Target: Enamine deaminase RidA, from Pseudomonadota; sequence (possibly one domain of the protein): MVKRYDVSGVRSPGGRYSLVAEVEAASQLYFLAGQTGVDESGRTGDGITEQAEICYGRVKRILEECGLELDNLVRLTVYLTDPDDIEAWRDVEVKALGRMVPPAHTLLVVARLARPEFLIEVEAVAAG

Starting design, a nanobody: QVQLQESGGGLVQPGGSLRLSCAASGDISRIIAVGWYRQSPGKQRELVATIYVGGGTNHVYSVKGRFTISRENAKNAWYLQMNSLKPEDTGVYYCHAAVGYFDDSWGQGTQVTVSS

Modelled complex:
Amino acid sequence: MVKRYDVSGVRSPGGRYSLVAEVEAASQLYFLAGQTGVDESGRTGDGITEQAEICYGRVKRILEECGLELDNLVRLTVYLTDPDDIEAWRDVEVKALGRMVPPAHTLLVVARLARPEFLIEVEAVAAG
Amino acid sequence: QVQLQESGGGLVQPGGSLRLSCAASGDISRIIAVGWYRQSPGKQRELVATIYVGGGTNHVYSVKGRFTISRENAKNAWYLQMNSLKPEDTGVYYCHAAVGYFDDSWGQGTQVTVSS
Repeated sequence: MVKRYDVSGVRSPGGRYSLVAEVEAASQLYFLAGQTGVDESGRTGDGITEQAEICYGRVKRILEECGLELDNLVRLTVYLTDPDDIEAWRDVEVKALGRMVPPAHTLLVVARLARPEFLIEVEAVAAG
Repeated sequence: QVQLQESGGGLVQPGGSLRLSCAASGDISRIIAVGWYRQSPGKQRELVATIYVGGGTNHVYSVKGRFTISRENAKNAWYLQMNSLKPEDTGVYYCHAAVGYFDDSWGQGTQVTVSS
């Protein structure tokens, strides 16, 4: 069971993410490889929205193959290459996470990902 | 931009109930979470409960089981049902909306006073 919450005395992020993701000692930890916006045919999505949708779909698929679901997420780290993409990316993430309380989260805008066409990479940690 | 307006505060006896309302106008489609916060005199504003756009909720321990945050989509309104009120629940209650990644909207606050 992953509990996700804010703490007293620390400014709340307003529901965008949780300050803490707490994992029970008996849980297994899963560290997912970073996912980029490349679909199963090897095609990179066109633009931030499509690439982000591919990323979260791949994260969800990896979790499912591990016997987990999105509610098992402990934290996400999101790497973008363009600050102008932040709002479009956030719209995709909100839809993808659906009903869950958002996990702990770091957003970075970096100079470049491993390939120039990659606009986003998503790194996940889960527990179950 | 999102504008928020709270209502429903007032004076109530211990053990009583109140329902706070938060009506939103403007760019509602960009709201990703709504929260209720409270501020006692001389203290920092503290989170009470959050409802996420997908419907999940979270309540702080001190109000769990007594307060319930909810949403009425048809009216673009959020509520805080406050039951079994205690004097320590006294404070100004603020509605907050997280709008996209960077923007925050706050209401003007509504006073709740629980007097023994």

Both chains are numbered sequentially as shown. Every effect on binding described here is a computational prediction, and the structures are likewise modelled, not measured.

**Candidate 1: F102I**

The first candidate carried the mutation F102I in CDR3 of the starting design, which served as the first current lead. In that design the aromatic ring of binder F102 packed against target I86, a helical residue. The model said that F102I would weaken the interface with the target, and the current lead was kept. The modelled placement of I102 was too uncertain for its contacts to be read. Isoleucine is apolar like phenylalanine but has no aromatic ring, so the loss of that flat surface beside I86 may have been the cause.

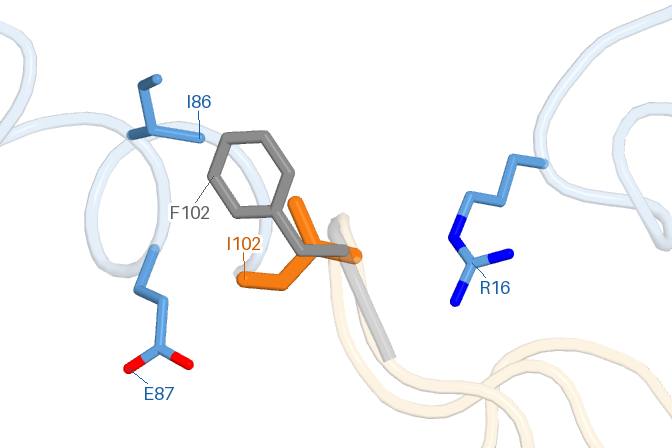
F102I in close-up, with the old side chain in gray, the new one in orange and target residues R16, I86 and E87 in blue. Dashes in these pictures mark polar contacts in a single prediction; the text counts only contacts that most of the models share.

**Candidate 2: A98E**

The mutation A98E replaced a small CDR3 residue of the binder. A98 packed its methyl group against target R16, a loop residue that also formed a salt bridge with binder D104. Applied to this binder, A98E was predicted to be strongly detrimental to binding the target, and the current lead stayed in place. No dependable contacts could be assigned to E98. An acidic group near an arginine might have been expected to help, so charge alone does not account for the result; the greater size of glutamate is a more likely reason.

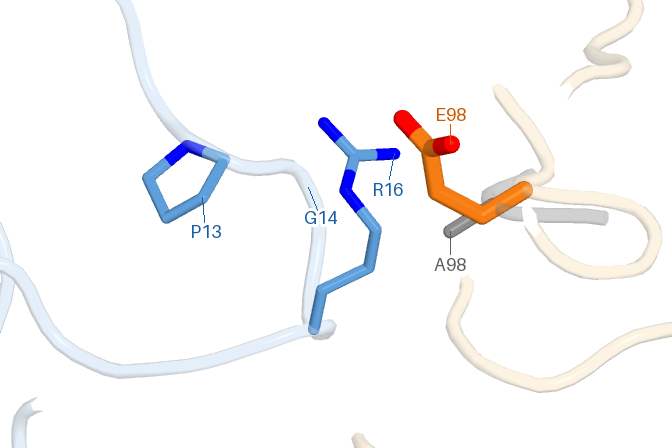
A98E in close-up, with target residues P13, G14 and R16.

**Candidate 3: G100Y**

G100Y introduced a large aromatic side chain at a CDR3 glycine. G100 had no side chain to offer, but its backbone hydrogen-bonded to target R16. The computed verdict on G100Y was greatly reduced binding, and the mutation was not carried forward. The model gave no trustworthy position for Y100, so the fate of the hydrogen bond is unknown. A plausible reading is that there was little room at this position for a side chain as bulky as tyrosine.

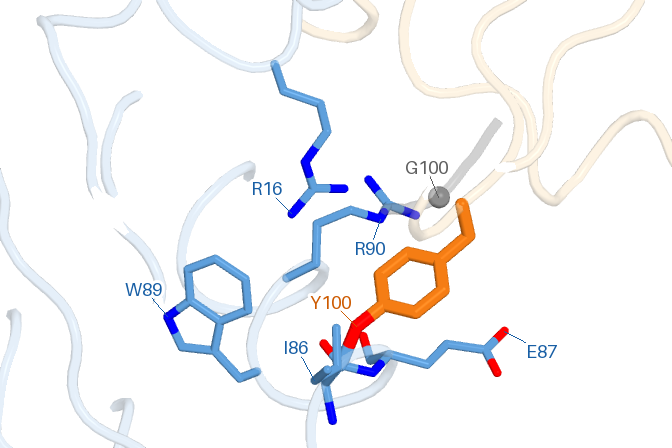
G100Y in close-up, with target residues R16, I86, E87, W89 and R90.

**Candidate 4: G54D**

G54D placed an acidic side chain in CDR2, where binder G54 had only slight contact with target G98 and R99. The model said that G54D would weaken the interface with the target, and the current lead was unchanged. The pose of D54 was too poorly defined to show whether it met R99. The proximity of a basic target residue would, if anything, have favored an acid, so the contacts do not explain the loss. The added bulk at a glycine is one possibility.

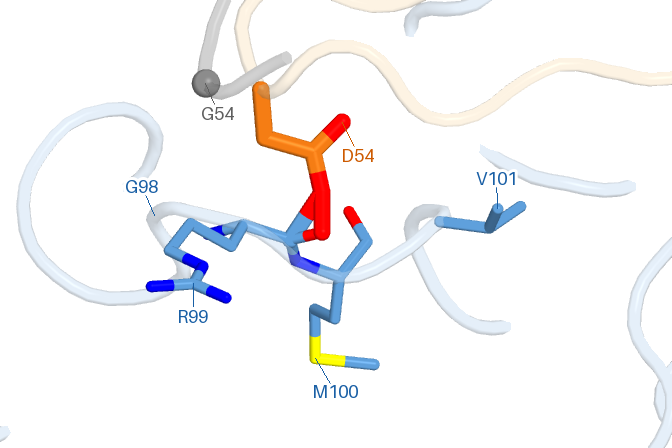
G54D in close-up, with target residues G98, R99, M100 and V101.

**Candidate 5: R30N**

R30N exchanged a charged CDR1 residue for a shorter, neutral one. Binder R30 had formed a salt bridge with target E87, on the helix that also carries I86 and R90. Applied to this binder, R30N was predicted to be neutral for binding the target, and the current lead was retained. N30 made no lasting contact with the target, and binder Y101 no longer packed against R90. The salt bridge therefore appeared to add little to the predicted binding, perhaps because it was a single polar contact among many others.

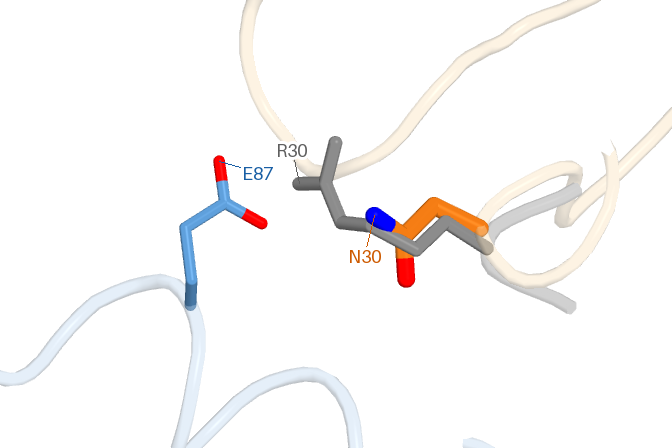
R30N in close-up, with target residue E87.

**Candidate 6: G56L**

G56L gave a side chain to a CDR2 glycine whose backbone had hydrogen-bonded to the backbone of target R99. The computed verdict on G56L was improved binding, and this candidate became the current lead. The backbone hydrogen bond was no longer present, but L56 packed against target R99, M100 and V101. Elsewhere, the backbone of binder F102 gained a hydrogen bond to E87, while binder H96 lost its packing on G14. The likely reason is that leucine supplied apolar surface to a stretch of the target that includes the apolar residues M100 and V101.

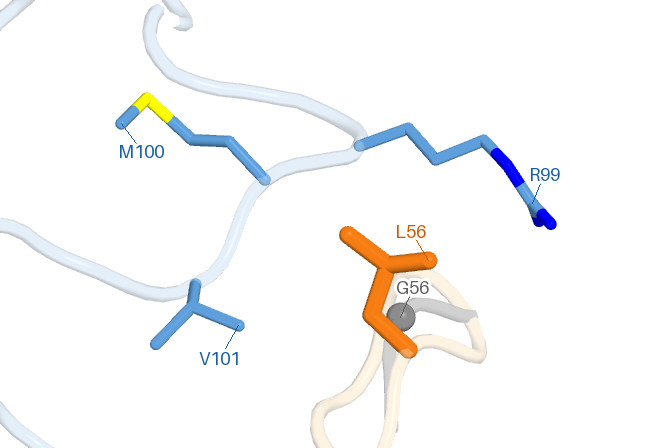
G56L in close-up, with target residues R99, M100 and V101.

**Candidate 7: V99A**

V99A, made on the lead containing L56, shortened a CDR3 side chain. Binder V99 had come only marginally close to target R16. The model said that V99A would strengthen the interface with the target, and the mutation was carried forward into a new current lead. The backbone of A99 now hydrogen-bonded to R16, and binder R30, in CDR1, gained a salt bridge with target D91. Valine had been contributing little contact of its own, so the smaller alanine may simply have eased the approach of the CDR3 backbone to R16.

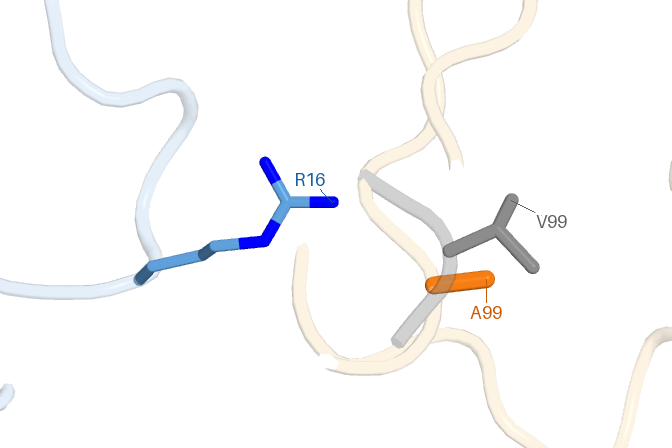
V99A in close-up, with target residue R16.

**Candidate 8: Y101W**

Y101W exchanged one large aromatic residue for another in CDR3. Binder Y101 packed against target I86, W89, R90 and L107, and its backbone hydrogen-bonded to R16 and E87. Applied to this binder, Y101W was predicted to be neutral for binding the target, and the current lead was kept. W101 preserved all of these contacts and also packed against target Y17 and H105. The additional contacts brought no predicted gain, which suggests that aromatic surface was already sufficient at this position.

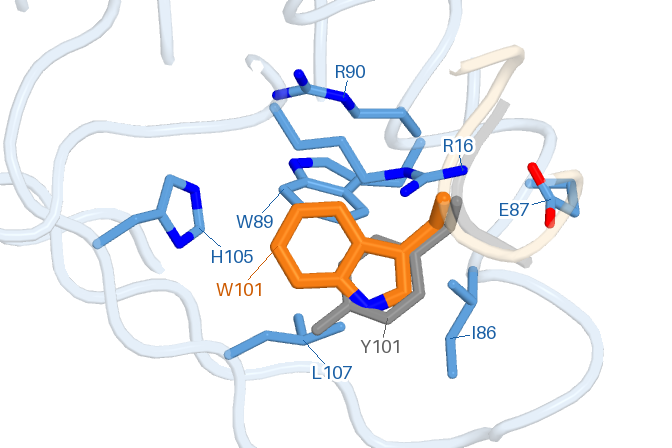
Y101W in close-up, with target residues R16, I86, E87, W89, R90, H105 and L107.

**Candidate 9: A33T**

A33T replaced a small apolar CDR1 residue with a larger one bearing a hydroxyl group. Binder A33 packed against target G15, a loop residue with no side chain. The computed verdict on A33T was greatly reduced binding, and the mutation was not adopted. The model could not place T33 with confidence, so no replacement contacts can be described. Threonine is both bulkier and more polar than alanine, and either property could have disturbed a close fit against G15.

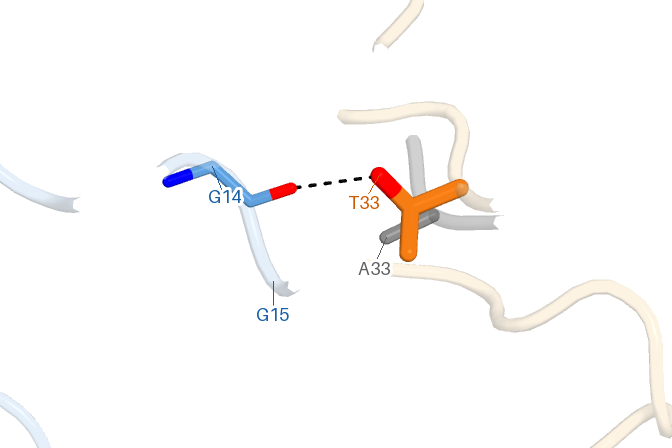
A33T in close-up, with target residues G14 and G15.

**Candidate 10: V53A**

V53A trimmed a CDR2 side chain that had only grazed target V94, a helical residue. The model said that V53A would leave the interface with the target intact, and the current lead was unchanged. A53 had no persistent contact with the target. Because V53 had offered so little contact to begin with, its shortening probably removed nothing of importance.

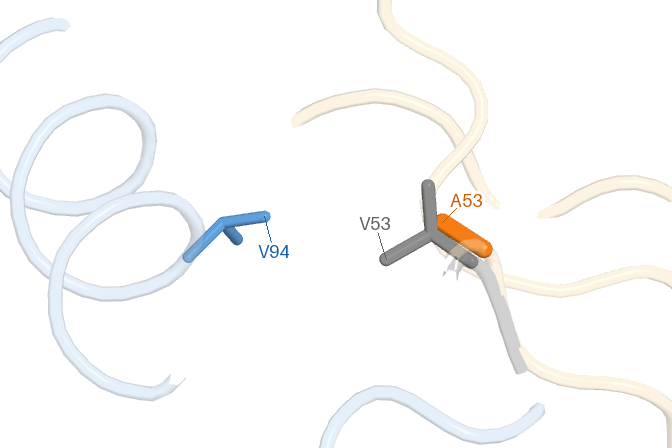
V53A in close-up, with target residue V94.

**Candidate 11: F102P**

F102P placed a proline in CDR3. In the current lead, binder F102 packed against target I86 and E87, and its backbone hydrogen-bonded to E87. Applied to this binder, F102P was predicted to be strongly detrimental to binding the target, and the current lead stood. The modelled pose of P102 was not reliable enough to say which contacts remained. Proline, like the isoleucine modelled earlier at this position, lacks an aromatic ring, which is consistent with a need for one beside I86. Its rigidity may have added to the loss.

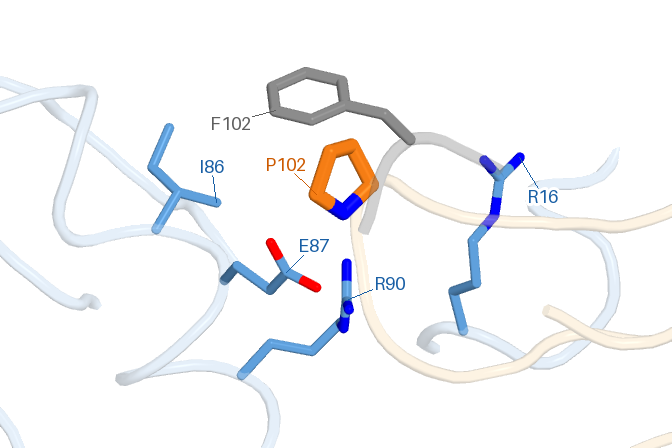
F102P in close-up, with target residues R16, I86, E87 and R90.

**Candidate 12: L56Y**

L56Y tested an aromatic residue in CDR2 in place of the leucine, which in the current lead packed against target M100 and V101. The computed verdict on L56Y was reduced binding, and L56 was retained. Y56 kept its packing on V101 and touched R99, but no longer packed against M100. Leucine is wholly apolar, whereas tyrosine carries a hydroxyl group, so the leucine was probably the better match for the methionine.

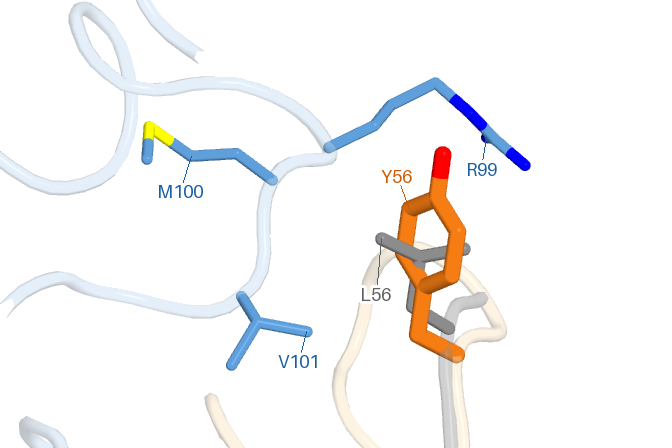
L56Y in close-up, with target residues R99, M100 and V101.

**Candidate 13: A98G**

A98G removed the methyl group with which binder A98 packed against target R16. The model said that A98G would greatly weaken the interface with the target, and the current lead was kept. G98 made only faint contact with G14 and R16, and the neighboring A99 lost its backbone hydrogen bond to R16. A new hydrogen bond from binder E46 to target S8 did not offset this. The loss of the methyl group, and with it the packing on R16, is the simplest explanation.

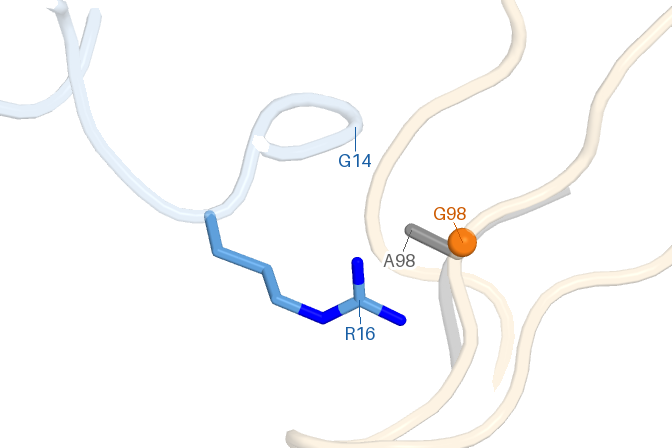
A98G in close-up, with target residues G14 and R16.

**Candidate 14: Y52V**

Y52V replaced a CDR2 tyrosine that packed against target G15, V101 and P102. Applied to this binder, Y52V was predicted to be strongly detrimental to binding the target, and the mutation was not carried forward. V52 packed only against P102. Two nearby contacts also disappeared: the packing of binder L56 on V101 and the hydrogen bond from the side chain of binder N58 to the backbone of target R4. Valine is smaller and not aromatic, and probably could not cover the surface that tyrosine had covered.

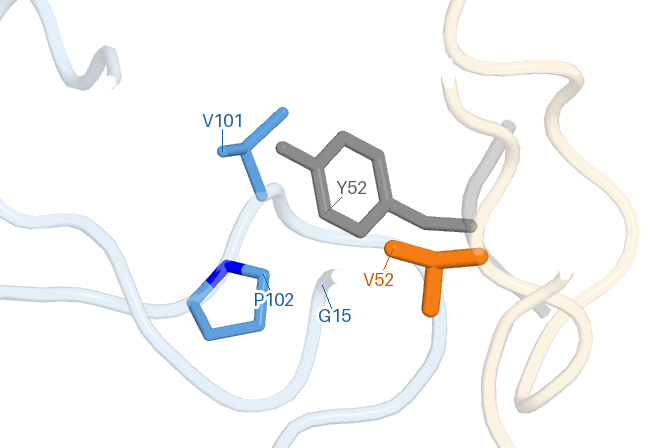
Y52V in close-up, with target residues G15, V101 and P102.

**Candidate 15: A98E**

A98E was modelled a second time, now in the lead containing L56 and A99. Binder A98 packed against target R16, as it had in the starting design. The computed verdict on A98E was greatly reduced binding, and A98 was retained. E98 again had no well-defined pose. The altered surroundings did not make the glutamate acceptable, which fits the view that its side chain was too large for this site.

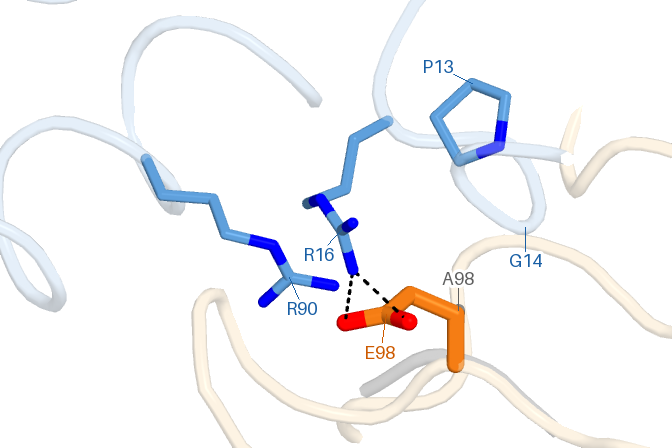
A98E in close-up in the later lead, with target residues P13, G14, R16 and R90.

**Candidate 16: G100R**

G100R introduced a long, basic side chain at the CDR3 glycine whose backbone hydrogen-bonded to target R16. The model said that G100R would greatly weaken the interface with the target, and the current lead was unchanged. R100 could not be positioned with confidence. Arginine and the tyrosine modelled earlier differ in charge and aromaticity but are both large, so size is the likelier common cause.

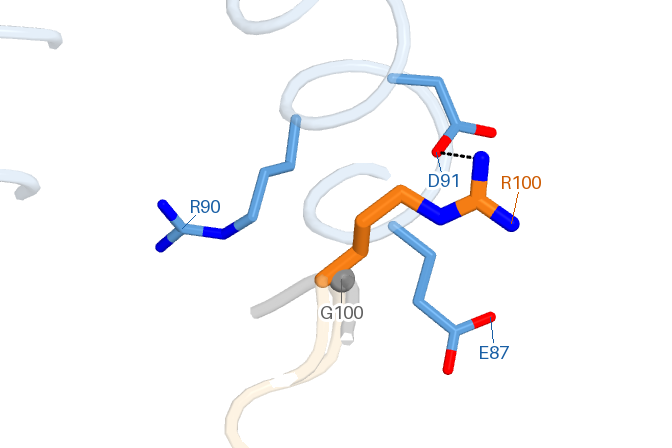
G100R in close-up, with target residues E87, R90 and D91.

**Candidate 17: V53Q**

V53Q exchanged a CDR2 valine, in slight contact with target V94, for a longer polar residue. Applied to this binder, V53Q was predicted to be neutral for binding the target, and the current lead was retained. Q53 made the same slight contact with V94. The position seems to lie at the margin of the interface, where the nature of the side chain matters little.

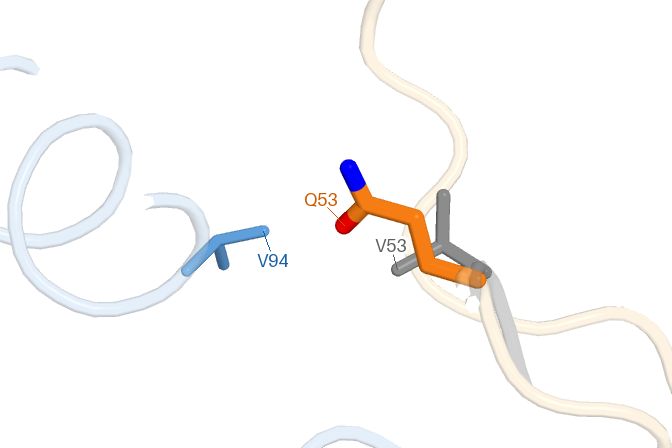
V53Q in close-up, with target residue V94.

**Candidate 18: Y101H**

Y101H replaced the CDR3 tyrosine with a smaller aromatic residue. Binder Y101 packed against target I86, W89, R90 and L107, and its backbone hydrogen-bonded to R16 and E87. The computed verdict on Y101H was improved binding, and the candidate became the current lead. H101 kept both backbone hydrogen bonds and the packing on I86 and R90, lost that on W89 and L107, and formed a hydrogen bond to R90. Binder I32 also packed against R90. The new polar contact may have more than repaid the lost packing.

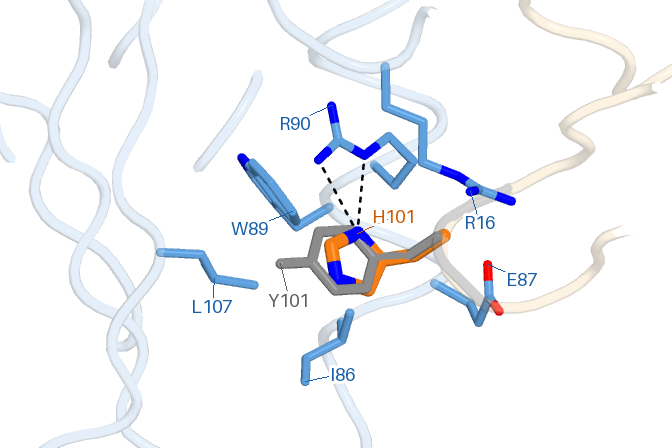
Y101H in close-up, with target residues R16, I86, E87, W89, R90 and L107.

**The final design**

The last lead was the best design overall. It combined G56L, V99A and Y101H, and was predicted to bind far better than the starting design, with moderate confidence in its modelled interface.

Final design: QVQLQESGGGLVQPGGSLRLSCAASGDISRIIAVGWYRQSPGKQRELVATIYVGGLTNHVYSVKGRFTISRENAKNAWYLQMNSLKPEDTGVYYCHAAAGHFDDSWGQGTQVTVSS

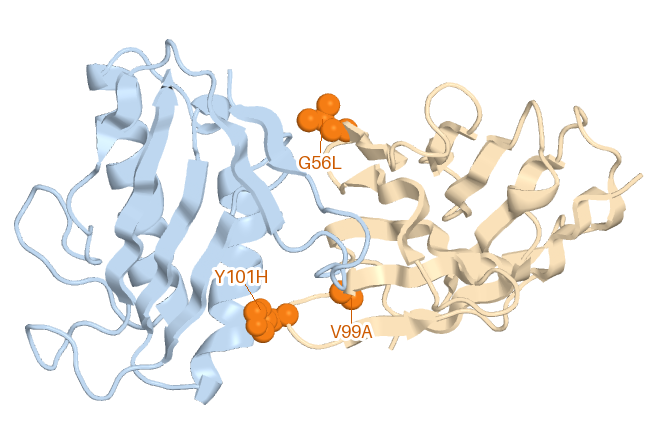
The whole final complex, with the target in pale blue, the binder in pale orange and the side chains that differ from the start as orange spheres.

**What this target wants from a binder**

The predictions favored a CDR3 that sits closely on target R16 and the helical residues I86, E87 and R90. Position 98 needed alanine: glycine lost the packing on R16, and glutamate failed in both backgrounds. Position 100 favored glycine, since neither tyrosine nor arginine was tolerated. Position 102 favored phenylalanine over isoleucine or proline. At position 101, tyrosine and tryptophan were equivalent, and histidine was better, with a hydrogen bond to R90. Alanine at position 99 was preferred to valine.

In CDR2, the loop of the target at R99 to P102 favored broad, largely apolar cover. Leucine at position 56 surpassed both glycine and tyrosine, and tyrosine at position 52 was much preferred to valine. In CDR1, a small alanine at position 33 suited target G15.

Bulk was best avoided at positions 33, 98 and 100, and an acid at position 54 was also unfavorable. Charge near an arginine was no guarantee of a gain. Position 53 tolerated alanine and glutamine. Asparagine at position 30 was neutral in the starting design, but it was not modelled after R30 had gained its salt bridge with D91, so its effect in the final design remains open.